Designing a minibinder against an Rrf2 family regulator

The starting design is a helical minibinder of 67 residues that lays its second and third helices against the target, an Rrf2 family transcriptional regulator from a Calditrichota bacterium.

Target sequence: MFFSKAWNYSIRALIYLAEHKDDGPILRSVIAEEESIPSPFLAKILGTLASVDIIDSTRGPRGGFVLKADPDKITLLEIAQLIEHFDASGKCLLGYGSCERGEACPIHEYWAEPKQQIMKFLKNTTLSMICQLVPQQKRIELKNN

Starting binder sequence: SDPEELRAAFLELAARSKGNPEISDLLEFFLFLFDKFPPKGDPDFLDLIRKIAKFFKKFFRKFFGDS

Co-folded model of the target and the binder:
């Protein structure tokens, strides 16, 4: 449940929508191409994000998807909780199903500090903070390609 | 350390984590964010990346590298 493909693609799509907030609604096909996301998978992701009110869809010839959540307020952790039912407590890092075999798994104690730092980052990082770190000139150049 | 060296370390760690999708997906997520941030402009993010790299280098050495 850590950082699934669904999580990764959801964050890519949301960053794209936030970076292009002023361009109006964005077509699914544009997001899929620009972020290299398989189009059928992206359709499912966008449906989930809309169902939890992170994004909205508009109909018509100029329709598409828009960011609905406030990018200055929504955090990466909140997005994970809405789309993945994220539960990082007690999970074995290796995914071996060792919860039944390794009762006092040393990897859980060893992982606790890095996991706490990752969780702090996710909790304190808003969507807009990631977008503001892309230089304005670079964004304009990428858009004109 | 050098941001380019950190990115290379993450790529190596991601390669070593194949067969464990939870580790590889975590490393791939931070590689994606690394490419979104200016490589030299966010010391707090780079510090997190160093901590993650240090953990996985030590982890792979202890549990997979001493065969």
């Amino acid at each position: 449940m850590f950082f699934s493909k669904a999580w990764n693609y959801s964050i890519r799509a949301l960053i794209y929508l936030a970076e292009h907030k002023d361009d109006g609604p964005i077509l699914r096909s544009v997001i899929a191409e620009e972020e290299s996301i398989p189009s059928p998978f992206l359709a499912k992701i966008l449906g989930t994000l809309a169902s939890v009110d992170i994004i909205d869809s508009t109909r018509g010839p100029r329709g598409g998807f828009v960011l609905k959540a406030d990018p200055d307020k929504i955090t990466l952790l909140e997005i994970a909780q809405l789309i993945e039912h994220f539960d990082a407590s007690g999970k074995c890092l290796l995914g071996y199903g060792s919860c039944e075999r390794g009762e006092a798994c040393p990897i859980h104690e060893y992982w606790a500090e890095p996991k706490q730092q990752i969780m702090k980052f996710l909790k304190n990082t808003t969507l807009s903070m990631i977008c503001q770190l892309v230089p304005q000139q670079k964004r304009i150049e990428l858009k004109n390609n | 350390s050098d941001p380019e060296e950190l990115r290379a370390a993450f790529l190596e760690l991601a390669a070593r984590s194949k067969g464990n999708p939870e580790i590889s997906d975590l490393l791939e997520f931070f590689l994606f964010l690394f490419d979104k941030f200016p490589p030299k402009g966010d010391p707090d993010f780079l510090d997190l990346i160093r901590k993650i790299a240090k953990f996985f280098k030590k982890f792979f050495r202890k549990f997979f590298g001493d065969s």

On binder helix 2, L26, F29, F30, F32 and L33 cover a largely nonpolar surface that includes target F3, W7, I11, I15 and F121. Binder D25 and E28 form salt bridges with target K5, as binder K36 does with target E19. On helix 3, F45, L48, I52, F55, F56 and F59 follow the target from F121 and I118 past W111 to the loop holding L93 and L94.

Every structure and binding outcome here comes from computer prediction, with nothing measured. Each trial makes substitutions in the baseline, the best binder so far, and is judged against it.

1. What does F29->L + L48->Q do to the starting design? F29, in binder helix 2, sits among target F3, W7, N8 and I11, while L48, in helix 3, rests against target Q117, I118 and F121. Predicted affinity falls sharply. The variant cannot be placed reliably on the target, so its new contacts are unknown. Removing a ring from one nonpolar patch and putting an amide into another could each be costly, and this trial does not separate them.

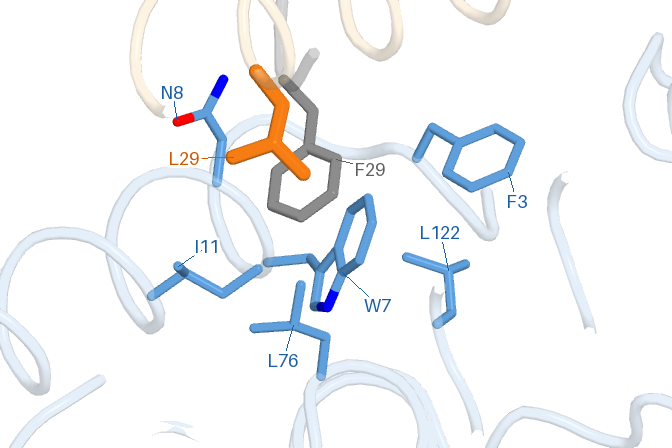
Binder F29->L is shown near target F3, W7, N8 and I11, with the old side chain gray, the new one orange and target residues blue. Dashes in these pictures mark polar contacts in a single prediction; the discussion ignores those that don't recur across predictions.

2. How does the design respond to D42->N + L48->Q? Binder D42 lies in a loop and only grazes target L133, whereas L48 covers target Q117, I118 and F121. The variant is a much poorer predicted binder, again with no dependable placement. Since both trials share L48->Q, suspicion falls on the glutamine, whose polar end would give up water to lie against isoleucine and phenylalanine.

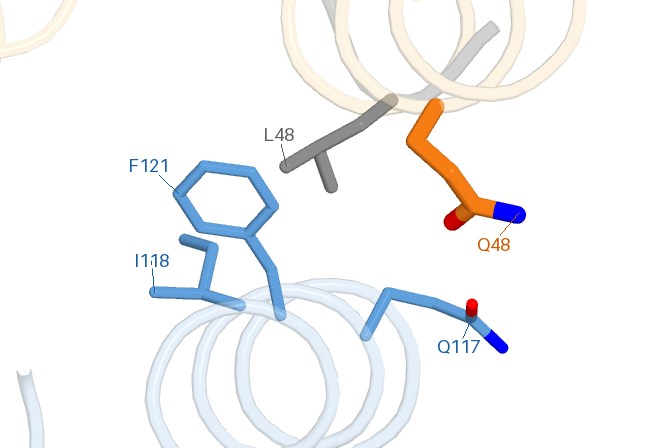
Binder L48->Q is shown by target Q117, I118 and F121, with the variant laid onto the earlier design's pose.

3. What happens with F30->L + F55->I? Binder F30 reaches from helix 2 to target F3, I118 and F121, and F55 from helix 3 to target L93, Y110, W111 and P114. The pair is computed to be strongly unfavorable, and no trustworthy bound arrangement emerges. Both replacements are still hydrophobic, which suggests that at least one site needs the size or flat shape of a ring.

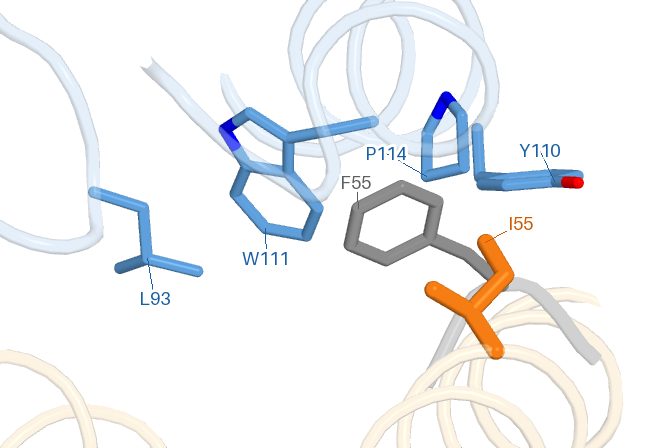
Binder F55->I is shown with target L93, Y110, W111 and P114.

4. What comes of F29->L + P43->E? Binder F29 meets target F3, W7, N8 and I11, while P43, early in helix 3, has no lasting contact with the target. Predicted affinity falls, though less than in trial 1. L29 keeps target W7, N8 and I11 but loses F3, E43 stays off the interface, and binder K36 picks up target I130. Leucine may be too small to span the pocket, although replacing the proline could also contribute.

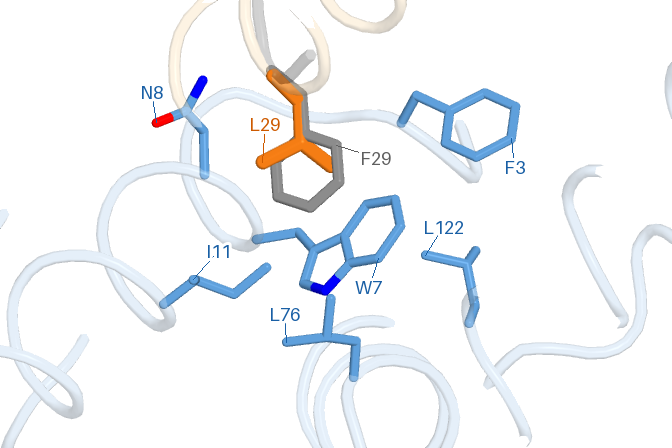
Binder F29->L is shown among target F3, W7, N8 and I11.

5. How do the neighboring substitutions F55->I + F56->Y fare? Both helix 3 rings touch target L93 and W111, and F55 also meets target Y110 and P114. Predicted affinity drops steeply, and the binder's position is too uncertain to read contacts from. Losing one ring while adding a hydroxyl to the next plausibly upsets a closely fitted nonpolar cluster.

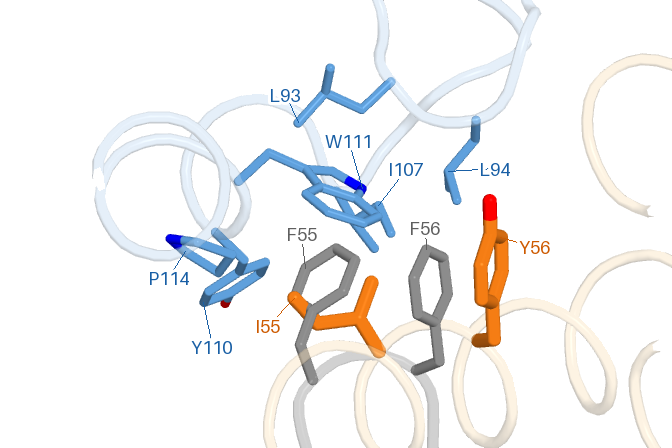
Binder F55->I + F56->Y is shown beside target L93, L94, Y110, W111 and P114.

6. What is the effect of P38->I + I52->F? Binder P38, late in helix 2, brushes target L133, and I52, in helix 3, leans on target I118. This is a far poorer predicted binder. I38 makes no consistent contact, while F52 keeps target I118 and adds Q117. The contacts do not explain so large a loss, though the bulkier ring may crowd the middle of the interface.

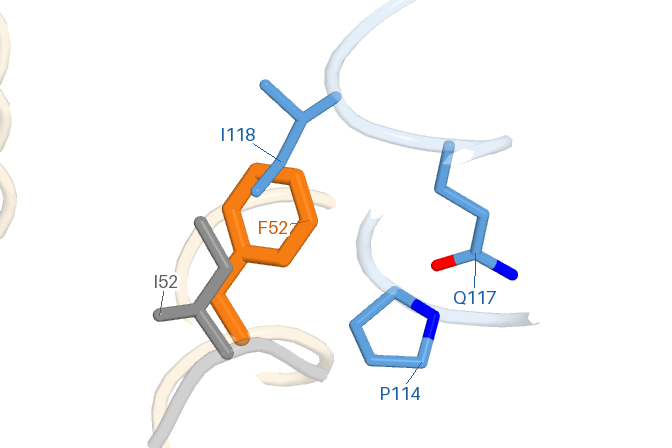
Binder I52->F is shown with target P114, Q117 and I118.

7. Where does P38->A + F45->V lead? Binder P38 has its glancing contact with target L133, and F45, in helix 3, lies against target F121. The change is computed to be unfavorable. A38 has no regular partner, and V45 scarcely reaches target F121. Nearby, binder F37 loses target L133 while binder K40 gains target Q132. The likeliest cost is the lost contact between aromatic rings, which a short valine cannot supply.

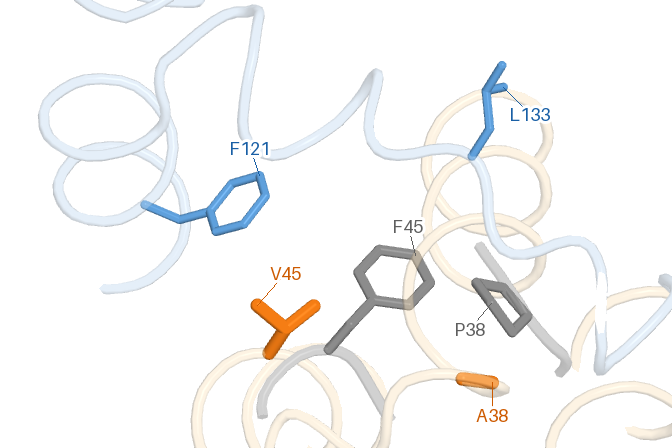
Binder P38->A + F45->V is shown near target F121 and L133.

8. What follows from K40->Q + I49->L? Neither binder K40, at the end of helix 2, nor I49, in helix 3, is in sustained contact with the target. Predicted affinity rises, and both substitutions enter the baseline. Q40 and L49 also stay clear of the target, so contacts offer no explanation. Leucine generally suits a helix better than isoleucine and might steady the fold, but removing the lysine's charge could matter too.

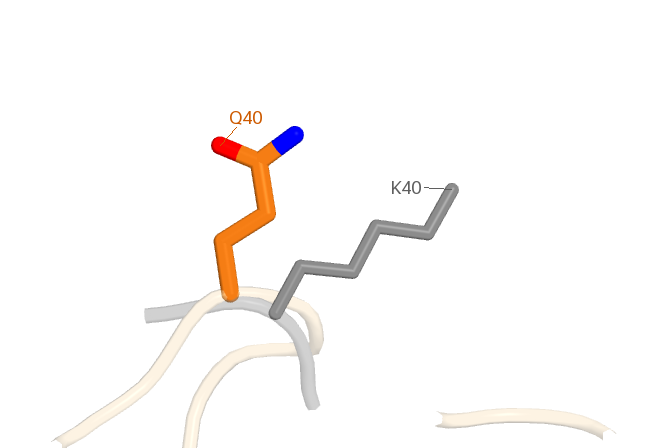
Binder K40->Q is shown, with no target residue close enough to be drawn.

9. How does this baseline take F32->A + K62->S? Binder F32, in helix 2, lies over target R12 and I15, and K62, in helix 3, rests on target Y110 and hydrogen bonds to it. Predicted affinity falls a long way, leaving no reliable model of the complex. Alanine and serine are probably too short to keep those contacts, though their shares of the loss are unknown.

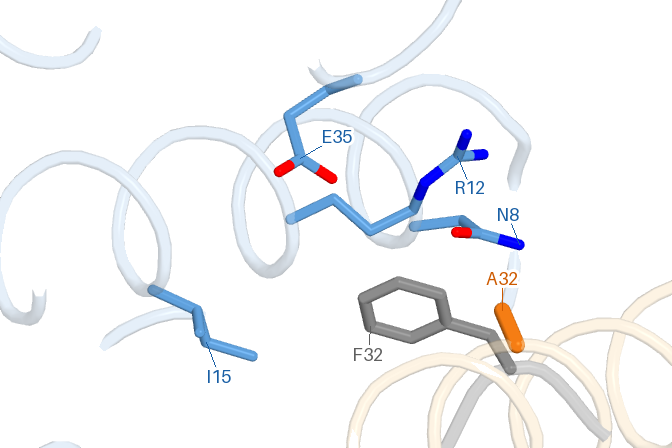
Binder F32->A is shown with target N8, R12, I15 and E35.

10. What does D25->S + F55->L bring? Binder D25, in helix 2, touches target F3 and forms a salt bridge with target K5, while F55 nestles among target L93, Y110, W111 and P114. The result is computed to be highly unfavorable. S25 stays against target F3 and hydrogen bonds to its backbone, but the salt bridge is gone, and L55 retains only target P114. Binder E28 also loses target K5, and binder F29 and F30 lose target F3. A new hydrogen bond from binder N20 to target Y96 and a contact from binder E22 to target G95 apparently cannot make up for the lost charge pairing and aromatic packing.

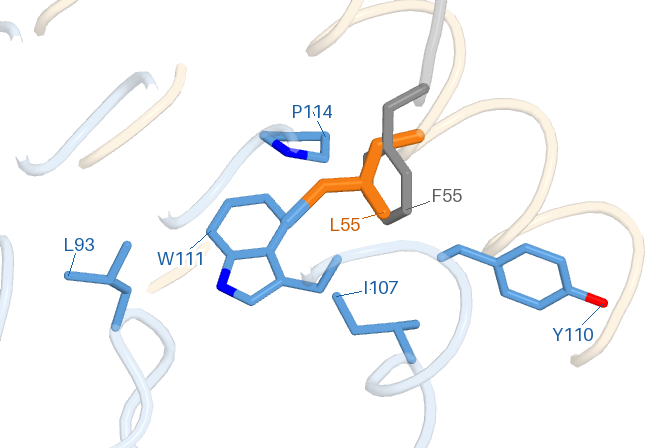
Binder F55->L is shown beside target L93, Y110, W111 and P114.

11. What about K36->R + F59->M? In this baseline, K36 on binder helix 2 forms a salt bridge with target E35, and F59 on helix 3 contacts target L94 and I107. Predicted affinity is essentially unchanged, and the baseline stays. R36 gives up the bridge and only skims target E19, M59 keeps target L94 and I107, and binder K51 gains a hydrogen bond to target Q117. A flexible nonpolar chain seems able to stand in for this ring, unless opposing effects are canceling.

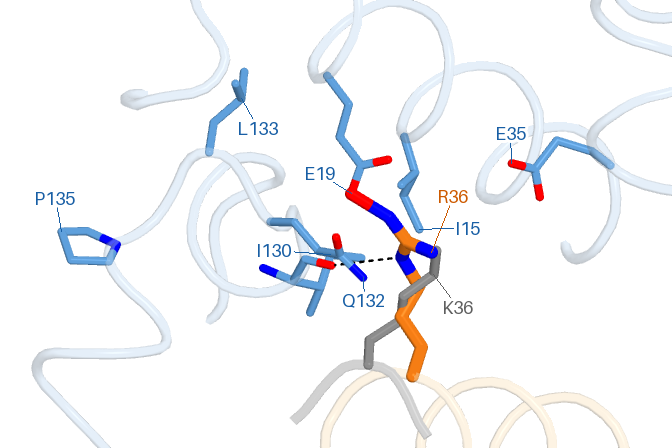
Binder K36->R is shown near target I15, E19, E35 and I130.

12. How does F37->N + F55->W compare with the baseline? Binder F37, in helix 2, touches target L133, and F55 occupies the site lined by target L93, Y110, W111 and P114. The variant is a poorer predicted binder. N37 still meets target L133. W55 keeps target Y110, W111 and P114 and hydrogen bonds to the Y110 backbone, but loses L93. The larger ring may fit less well, or asparagine may be too polar for its surroundings.

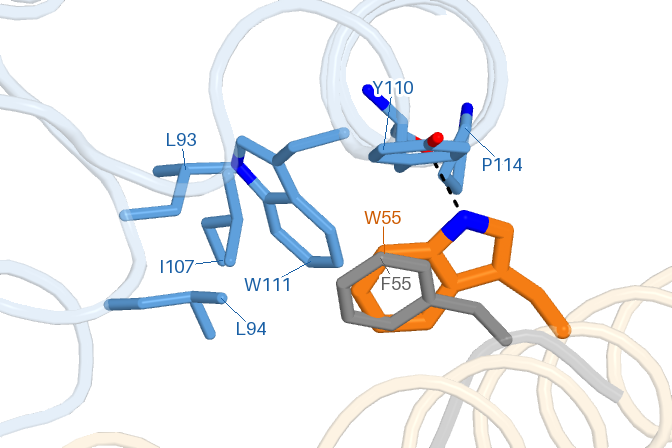
Binder F55->W is shown among target L93, L94, Y110, W111 and P114.

13. What results from F37->M + P38->V? These neighbors in binder helix 2 both lie by target L133, with F37 against it and P38 just within reach. The pair is computed to be favorable and is carried into the baseline. M37 settles against target F121 and I130, V38 has no persistent contact, and binder Q40 now hydrogen bonds to the backbone of target M129 and I130. Methionine may bend into this nonpolar corner more easily than a ring, and losing the proline may let the helix end adjust. Neither substitution can be credited alone.

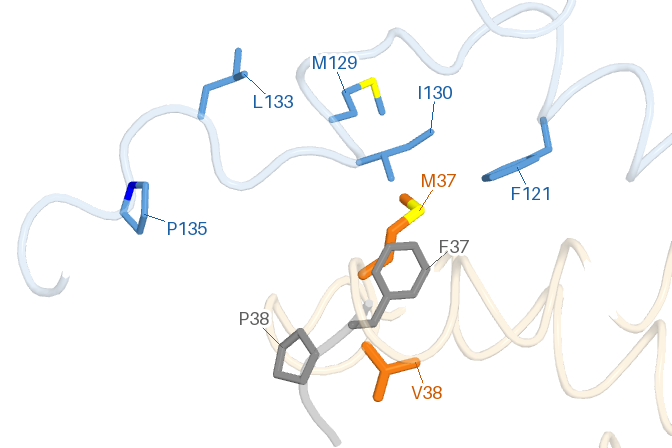
Binder F37->M + P38->V is shown with target F121, M129, I130 and L133.

14. What does E22->K + F55->I do here? Binder E22, early in helix 2, touches target L94, and F55 now sits against target L94, Y110, W111 and P114. Predicted affinity falls. K22 keeps target L94, adds Y96 and hydrogen bonds to the G95 backbone, while I55 loses target L94. Binder N20, L26 and F56 gain contacts on this side, but binder D25 loses target F3 and N8, and binder F30 loses target I118. The binder may be shifting toward the loop at the expense of its central packing, with isoleucine filling the ring's site poorly.

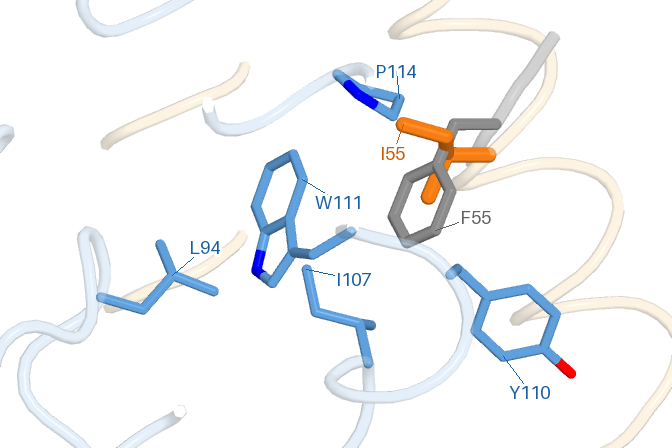
Binder F55->I is shown by target L94, Y110, W111 and P114.

15. How does D35->L + F56->Y turn out? Binder D35, in helix 2, has no regular target partner, while F56 lies against target L94 and W111. This makes a poorer predicted binder. L35 remains off the interface, and Y56 keeps target L94 and hydrogen bonds to the L93 backbone but loses W111. Binder E22 gains target G95, and the backbone of binder D25 loses its hydrogen bond to target N8. Satisfying the hydroxyl may pull the ring away from the tryptophan, though D35->L could carry its own cost.

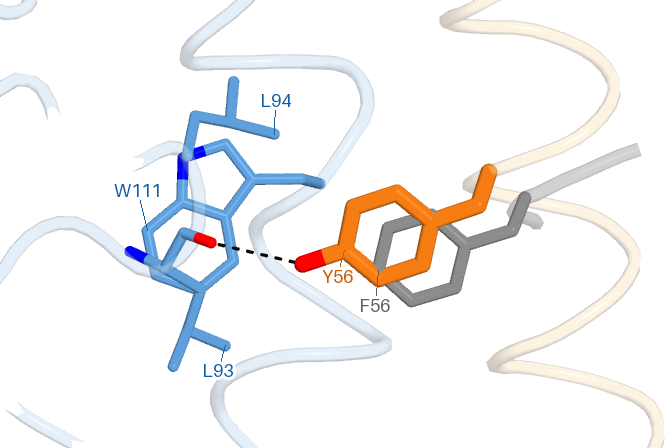
Binder F56->Y is shown with target L93, L94 and W111.

16. What is the outcome of I23->V + D35->L? Both sit in binder helix 2, where I23 lightly touches target L94 and D35 holds no stable contact. The combination is computed to be unfavorable. V23 keeps the same faint contact, and the L35 backbone gains a hydrogen bond to target Q132, so the contacts leave the loss unexplained. D35->L is shared with trial 15 and may be a liability, but it is not tested alone.

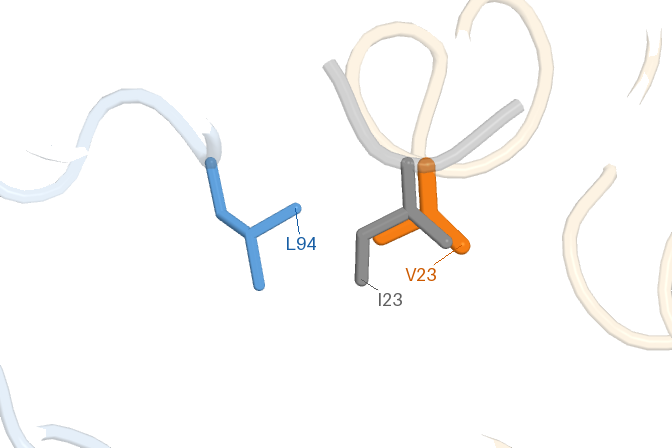
Binder I23->V is shown next to target L94.

The best design overall comes from trial 13. It carries F37->M + P38->V + K40->Q + I49->L and is a far better predicted binder than the start, with a confidently modeled interface.

Final binder sequence: SDPEELRAAFLELAARSKGNPEISDLLEFFLFLFDKMVPQGDPDFLDLLRKIAKFFKKFFRKFFGDS

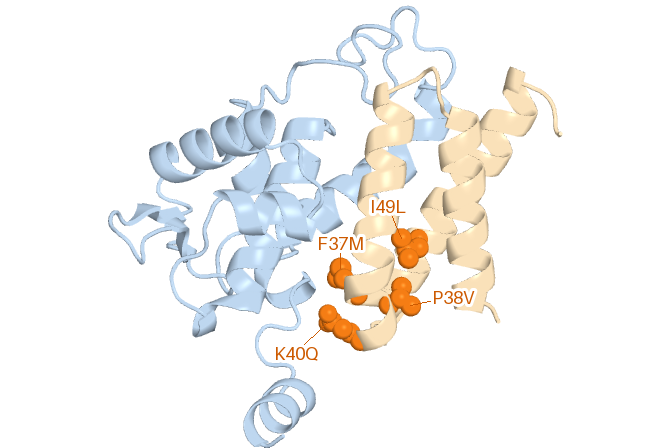
The whole final complex is shown with the target pale blue, the binder pale orange and the side chains that differ from the start as orange spheres.

What does this target want from a binder? The predictions favor a broad nonpolar face on two helices. Binder F29 and F30 gather around target F3, binder F32 covers target R12 and I15, binder F45, L48 and I52 line target I118 and F121, and binder F55 and F56 sit by target L94 and W111. Because substitutions come in pairs, preferences at single positions are inferences. They point to phenylalanine at binder positions 29, 30, 32, 45, 56 and especially 55, and to medium aliphatic side chains at 48 and 52. Position 59 appears to accept methionine.

At the edges, the predictions favor keeping binder D25 beside target K5 and binder K62 beside target Y110. They also favor binder M37 with V38, and Q40 with L49, a set that puts a flexible nonpolar chain against target F121 and I130 and an amide by the nearby target backbone. They argue against shrinking the central rings, placing a polar group at binder position 48, adding bulk at 52 or 55, using leucine at 35, or trading aromatic packing for an extra hydrogen bond.